We start with a 64-residue minibinder, modelled with two of its helices lying across a largely helical patch of its target, a transglycosylase from an unclassified Mesorhizobium. Every structure here is a prediction, and every outcome is computed from those structures rather than measured.

The target: MSKEEGQRIVETVAREQGFAPPLALAVARAESRFNSGALSPKGAYGLMQLLPSTAASYGVDICDPADNVKGGIGFLRDLHRKFPNPIYMLAAYNAGEIAVLKYKGVPPYPETIGYVANVINDFYQWPSVGSEAVMPAGAVSLDPAGAQPAAAGAEDQRNDPTPRANSRNGSTMTSREATAPVWQGGMVQNFD

The starting binder: SKYEFYPSPEYLKIELELIKGLLRQQKSKGISPKDFLDWFIKEFEIPPEEVEEYYKVLEEVLKE

The predicted pose of the binder on its target:
Amino acid sequence: MSKEEGQRIVETVAREQGFAPPLALAVARAESRFNSGALSPKGAYGLMQLLPSTAASYGVDICDPADNVKGGIGFLRDLHRKFPNPIYMLAAYNAGEIAVLKYKGVPPYPETIGYVANVINDFYQWPSVGSEAVMPAGAVSLDPAGAQPAAAGAEDQRNDPTPRANSRNGSTMTSREATAPVWQGGMVQNFD
Amino acid sequence: SKYEFYPSPEYLKIELELIKGLLRQQKSKGISPKDFLDWFIKEFEIPPEEVEEYYKVLEEVLKE
Repeated sequence: MSKEEGQRIVETVAREQGFAPPLALAVARAESRFNSGALSPKGAYGLMQLLPSTAASYGVDICDPADNVKGGIGFLRDLHRKFPNPIYMLAAYNAGEIAVLKYKGVPPYPETIGYVANVINDFYQWPSVGSEAVMPAGAVSLDPAGAQPAAAGAEDQRNDPTPRANSRNGSTMTSREATAPVWQGGMVQNFD
Repeated sequence: SKYEFYPSPEYLKIELELIKGLLRQQKSKGISPKDFLDWFIKEFEIPPEEVEEYYKVLEEVLKE
């Protein structure tokens, strides 16, 4: 499946679910770059990088691209209800709810911090150039996803605190090991 | 508000540094950091008790 088709599926499913397409697209881009077959070392899979336990919690087929997106949107809705501030909602999506609760905020994980920054920046600039004329994207759906069994999925997000080198996975074999995994103030730029 | 613990004082630094970095990035692109922050607050319905800290960070970035 092409990345263009993956992107189209994310947008279509988001509209069908009544969820803001720009936010769903930003999350999927950061998670998989719209690669429906993306697999992380920790077993996260697909367009929205679901863990198998998360997919099970939302009753979706993790291998089906549209279902993968449905599960990811359901998960985002449940996290948004728990963490209305998107900084914490997105941190919980990437690092797990337990980590956000443990640290009472964004965990000091370089991957998670970069993830949150990339998604928010991407969402601001979507859908086009001229972001000042962006649609009034108050369409971030606050519709309840509470019908989903979110509690079980949240506990399975045991993303370890180690950075996940999802981009350029091949590079993790040599250990990037910046001399210190320290949060860099002002490192809000896409990882490219 | 049910979010009075929302950031703990101990970890507020990471959130504010993340926002500061986002504002610096807009500034470096020639995009108004204030317009970005106004959009962010409105788009995500940021609770009023958090907004004051975000504008303090904006002032710091604008003085750079």

Along the binder's first helix, Tyr11, Ile14, Leu18 and Leu22 rest on the target, while Glu15 and Gln26 hydrogen-bond to target Tyr88 and Asn121, respectively. The second helix brings Phe36, Trp39, Phe40 and Phe44 against target Pro86, Ile87, Ile120, Phe123 and Tyr124. We compare each variant with the baseline, the best design so far, and carry a mutation forward only if it improves on it.

We begin with S8K, which underperforms in silico. Binder Ser8 sits in a loop, just grazing target Lys104, and with lysine there the complex cannot be placed reliably. Two neighbouring positive charges may repel each other.

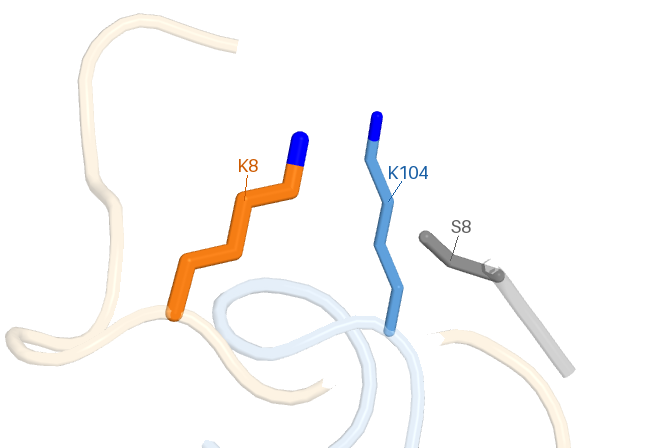
S8K overlaid on the baseline pose near target Lys104, with the old side chain in gray, the new one in orange and the target in blue. Throughout, dashed lines are the polar contacts of just the one model drawn; the description keeps to bonds found in a majority of the models.

With L18N, predicted binding is weaker. Leu18, midway along the binder's first helix, leans on target Val116. The variant has no dependable pose, but a polar amide is probably a poor substitute in that hydrophobic contact.

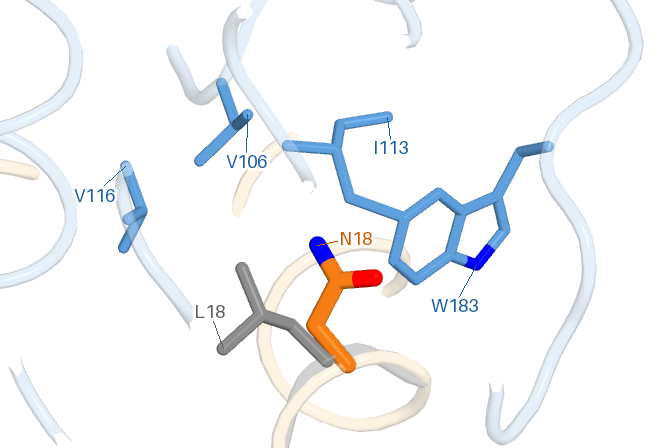
L18N on the baseline pose, with target Val106, Ile113 and Val116.

One turn along, we try G21S, and predicted affinity falls. Binder Gly21 has no consistent partner on the target, and the serine variant's placement is uncertain, so the contacts leave this result unexplained.

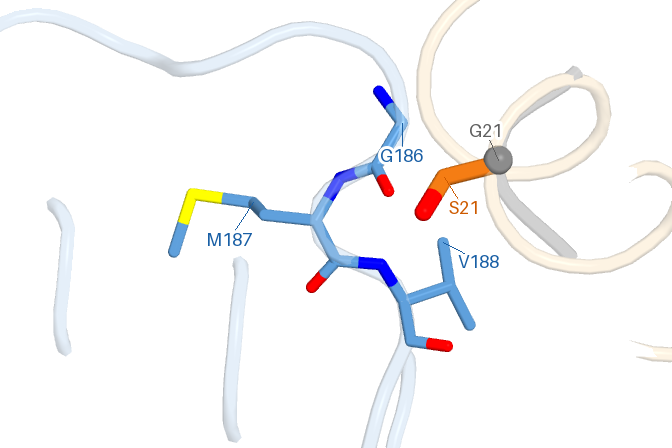
G21S on the baseline pose, with target Gly186, Met187 and Val188.

L22Y underperforms the baseline in silico. On the first helix, Leu22 nestles against target Ala117, Ile120 and Asn121. Tyrosine may be too bulky or too polar for that spot, though we have no trustworthy pose to check.

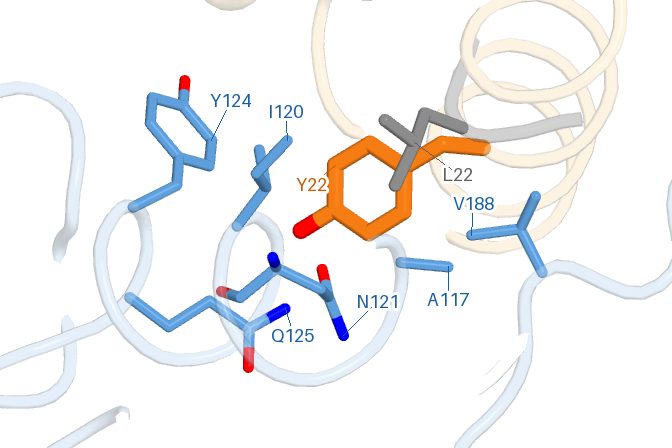
L22Y on the baseline pose, with target Ala117, Ile120, Asn121 and Tyr124.

For I19N, also on the first helix, predicted binding weakens. Ile19 only brushes target Ile87, and the variant finds no clear docking position. Asparagine is more polar and less suited to a helix, and either property could matter.

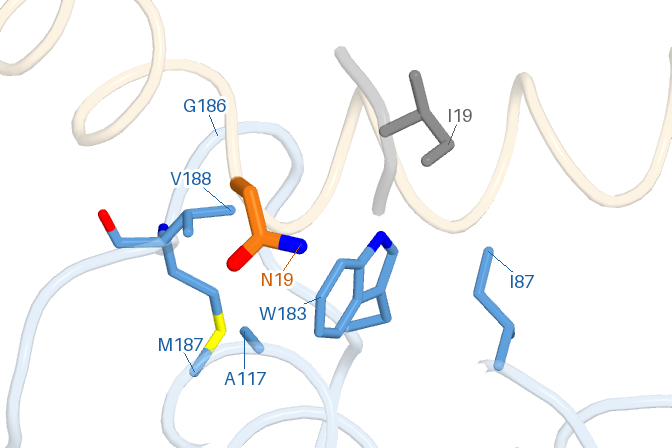
I19N on the baseline pose, with target Ile87 and Ala117.

Over on the second helix, F44G lowers predicted affinity. The ring of Phe44 lies against target Pro86 and Phe123. The variant cannot be positioned with confidence, but glycine has no side chain to cover that surface and may also loosen the helix.

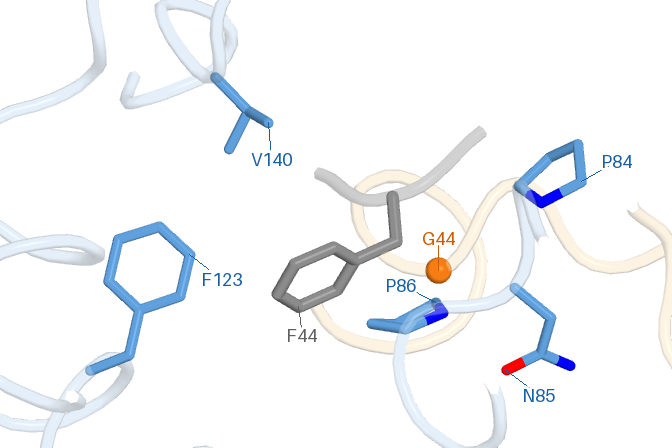
F44G on the baseline pose, with target Pro86 and Phe123.

Back on the first helix, E15F underperforms in silico. Glu15 both rests against target Tyr88 and hydrogen-bonds to it. A phenyl ring cannot supply that bond, a plausible cause, although the new geometry is unresolved.

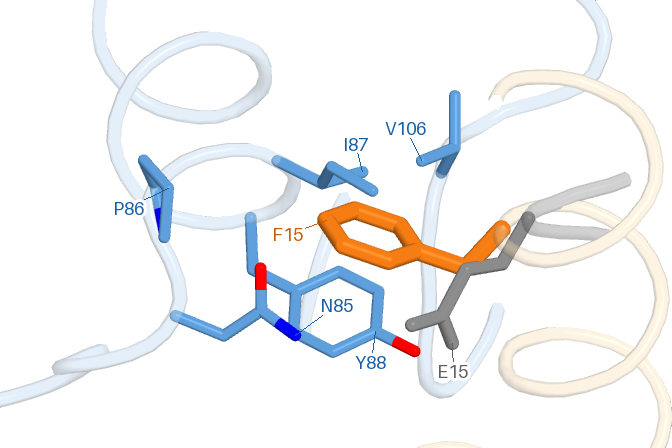
E15F on the baseline pose, with target Asn85, Ile87 and Tyr88.

Next door we have I14F, and predicted binding is weaker. Binder Ile14 fits against target Val106, Pro108 and Ile113, whereas the variant has no reliable placement. Both side chains are hydrophobic, which suggests that size or shape matters here.

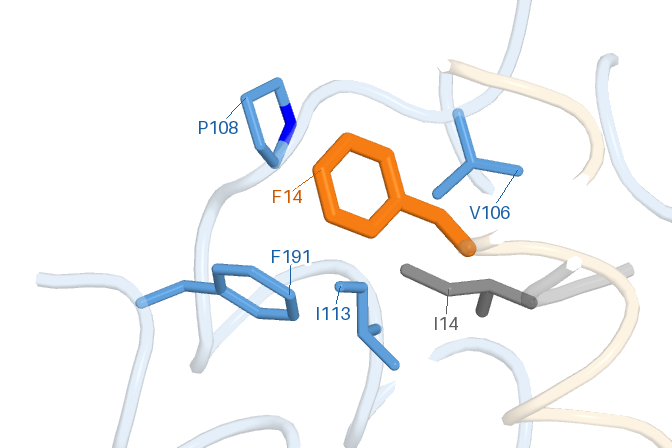
I14F, with target Val106, Pro108 and Ile113.

With E15H, predicted affinity falls, and the pose is uncertain. Histidine can form hydrogen bonds, but it may lack the reach or the charge that lets the binder's glutamate engage target Tyr88.

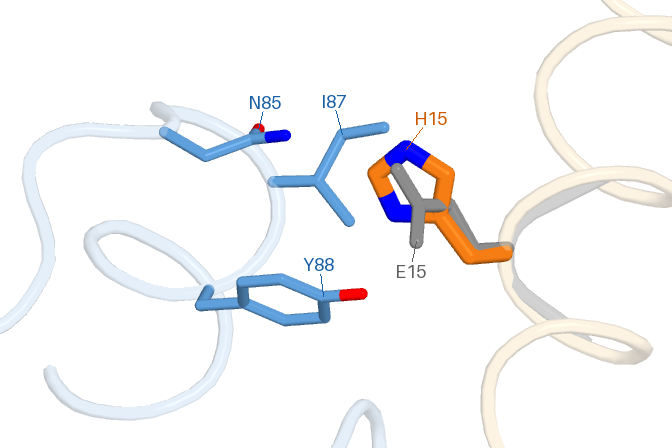
E15H on the baseline pose, with target Asn85, Ile87 and Tyr88.

P7S, in the loop before the first helix, underperforms in silico. Pro7 makes only glancing contact with target Tyr88 and Lys104, and the variant gives no convincing pose. Perhaps proline's rigidity helps hold the loop in shape.

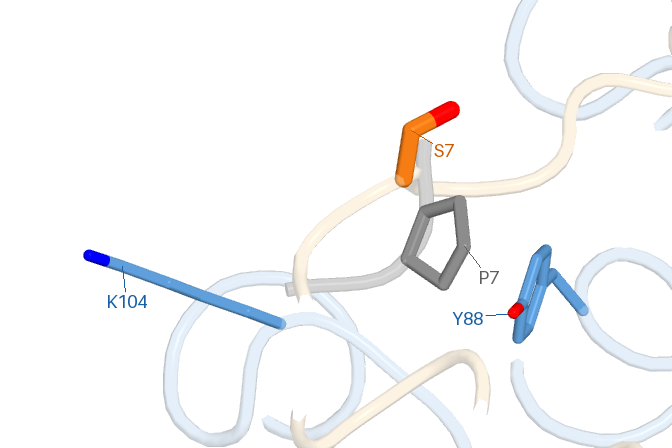
P7S on the baseline pose, with target Tyr88 and Lys104.

E15V gives weaker predicted binding. We cannot say where the valine would sit, but its short, branched side chain has nothing to replace the hydrogen bond from binder Glu15 to target Tyr88.

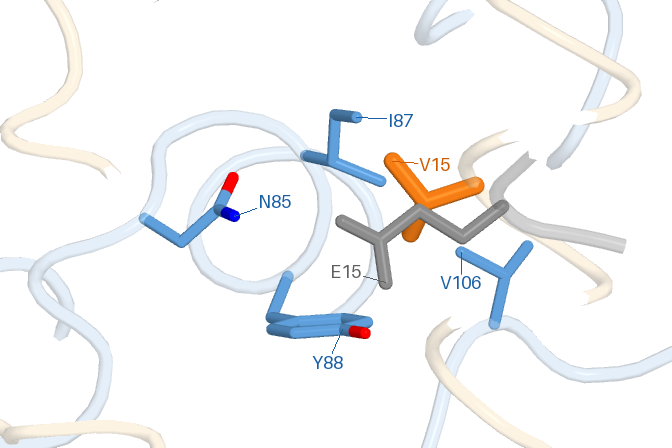
E15V on the baseline pose, with target Ile87, Tyr88 and Val106.

Under E15L, predicted affinity drops, again without a settled pose. Leucine suits a helix well, so the likelier common thread at binder position 15 is the loss of the carboxylate that meets target Tyr88.

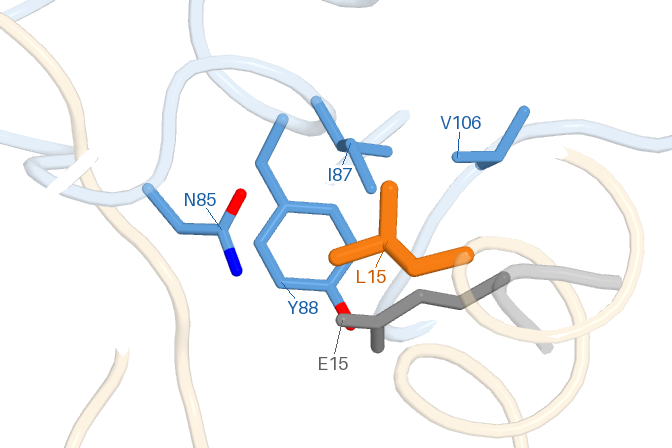
E15L on the baseline pose, with target Ile87, Tyr88 and Val106.

L22Q underperforms in silico, and its binding mode is unclear. Glutamine puts a polar amide where the binder's leucine meets target Ala117 and Ile120. Taken with the tyrosine variant, this suggests a site suited to a medium-sized, nonpolar side chain.

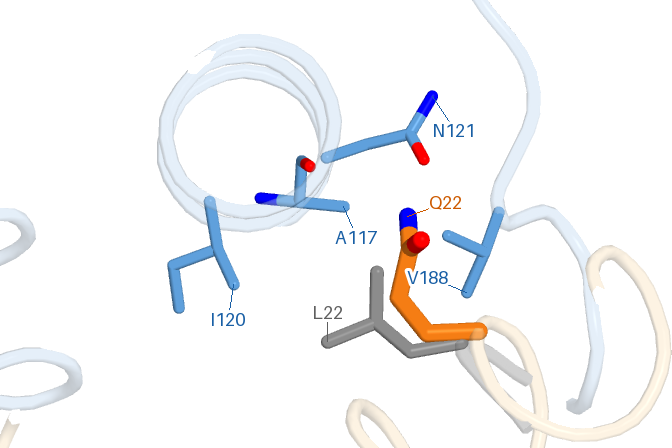
L22Q on the baseline pose, with target Ala117, Ile120 and Asn121.

Next is Y11G, which outperforms the baseline in silico by a wide margin. Near the start of the first helix, Tyr11 lies against target Tyr103, Lys104 and Gly105. Glycine merely skims target Tyr88, Lys104 and Gly105, and the binder shifts position. Its Pro7 and Ser8, previously at the edge of contact, now rest on target Tyr88 and Lys104, respectively.

Why would removing a side chain help? A reasonable inference is that the ring acts as a wedge, keeping its neighbours from settling onto the target. A residue can make contacts and still be in the way. We carry Y11G forward as the new baseline.

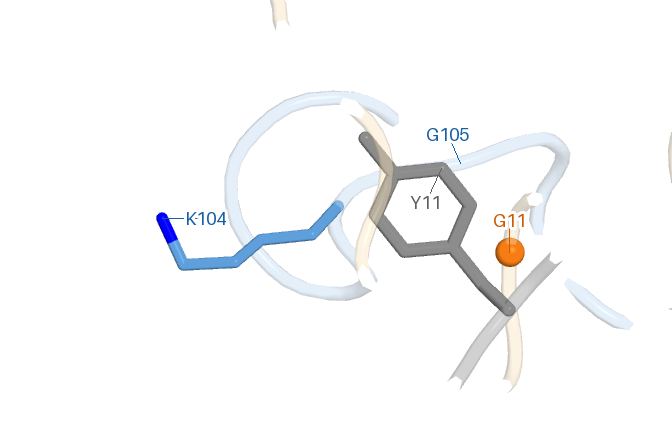
Y11G, with the earlier binder overlaid on the new pose beside target Lys104 and Gly105.

On that background we add G21E, and predicted affinity falls sharply. Binder Gly21 has no lasting target contact, while glutamate presses on target Ala117 and the pose moves. Since serine is also disfavored, there may be little room for a side chain here, at least a polar one.

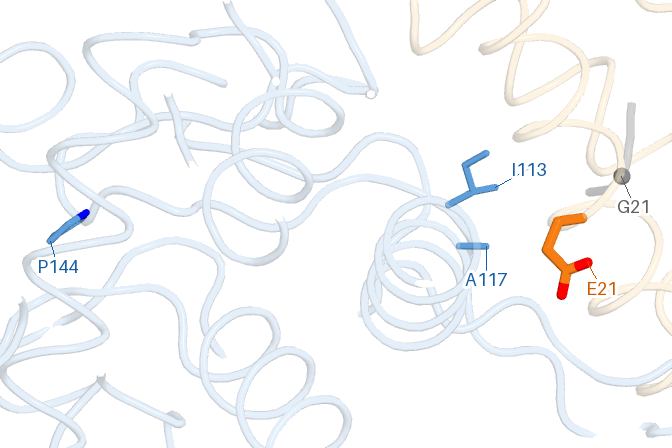
G21E, with target Ile113, Ala117 and Pro144.

With W39Y, on the second helix, predicted binding is weaker. Both rings contact target Phe123 and Tyr124, though the binder repositions. The partners alone do not explain the difference, but tryptophan's broader ring may cover them more fully.

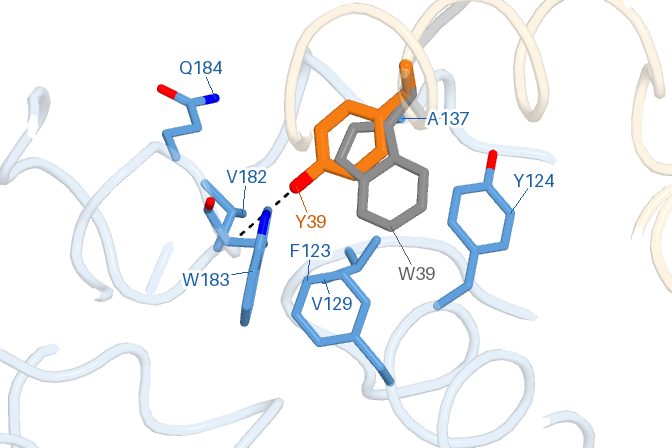
W39Y, with the earlier binder overlaid on the new pose beside target Phe123 and Tyr124.

The neighbouring mutation, F40Y, underperforms badly in silico. Binder Phe40 sits among target Pro86, Ile87 and Ile120, whereas tyrosine instead hydrogen-bonds to target Asn85. The pose changes, and binder Leu18 trades target Val116 for Ile87. Binder Leu22 reaches target Tyr124, and binder Gln25 hydrogen-bonds to the backbone of target Asn121, but binder Pro7 and Ser8 lose their packing against target Tyr88 and Lys104. Accommodating one hydroxyl in a hydrophobic site seems to cost more than the new contacts repay.

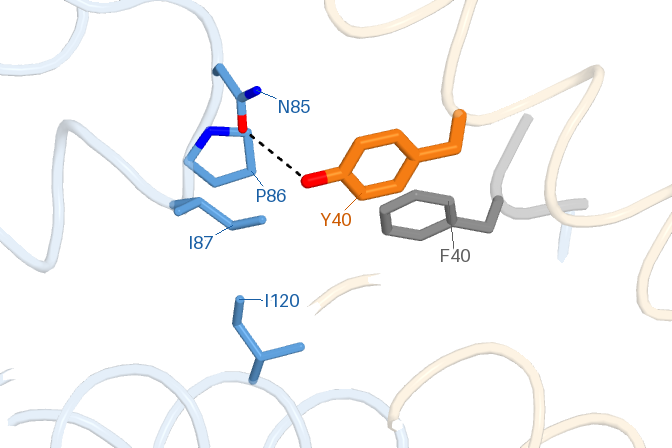
F40Y, with target Asn85, Pro86, Ile87 and Ile120.

With L12K, on the first helix, predicted affinity rises. Leucine and lysine each make only faint contact with target Tyr88, so the contacts offer no explanation. Lysine may simply suit a position at the rim of the interface. This mutation joins Y11G in the baseline.

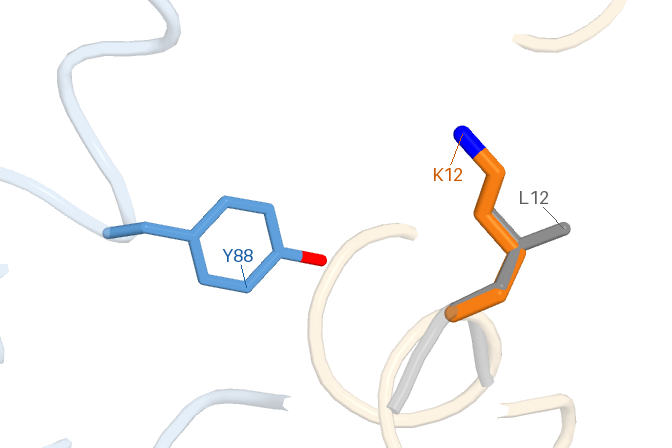
L12K, with target Tyr88.

The best design overall is therefore Y11G/L12K, with far stronger predicted binding than the start and a confidently modelled interface.

Its sequence: SKYEFYPSPEGKKIELELIKGLLRQQKSKGISPKDFLDWFIKEFEIPPEEVEEYYKVLEEVLKE

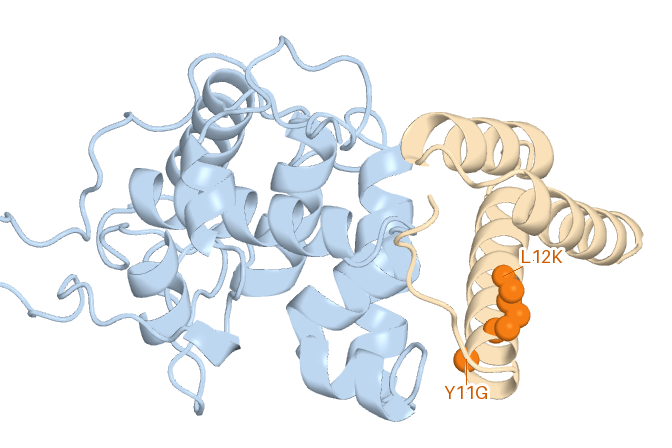
The whole Y11G/L12K complex, with the target in pale blue, the binder in pale orange and the changed side chains as orange spheres.

So what does this target want from a binder? On the first helix, the predictions favor aliphatic side chains: Ile14 against target Val106, Leu18 against target Ile113 and Ala117, Ile19 against target Ile87, and Leu22 against target Ala117 and Ile120. They also prefer Glu15, hydrogen-bonded to target Tyr88, over every replacement tried. On the second helix they favor aromatic rings, with Trp39, Phe40 and Phe44 covering the target's Pro86, Ile87, Ile120, Phe123 and Tyr124.

Other contacts in the final model are untested by mutation. Binder Phe5 lies among target residues including Phe83, Tyr88 and Leu101, and binder Phe36 and Glu43 extend the second helix's footprint. Binder Gln26 hydrogen-bonds to target Asn121, as binder Glu50 and Tyr54 do to target Asn85.

Around these contacts, the predictions favor glycine at binder positions 11 and 21, lysine at 12, and proline and serine at 7 and 8. They argue against lysine facing target Lys104, aromatic bulk at binder positions 11, 14 or 22, polar groups at 18, 19, 22 or 40, and trimming the side chains at 39 or 44. Many of these preferences come from variants that still carry Tyr11 and have uncertain poses, so their explanations remain tentative. The largest predicted effects say to leave room at binder positions 11 and 21 and to keep the ring at 40 nonpolar.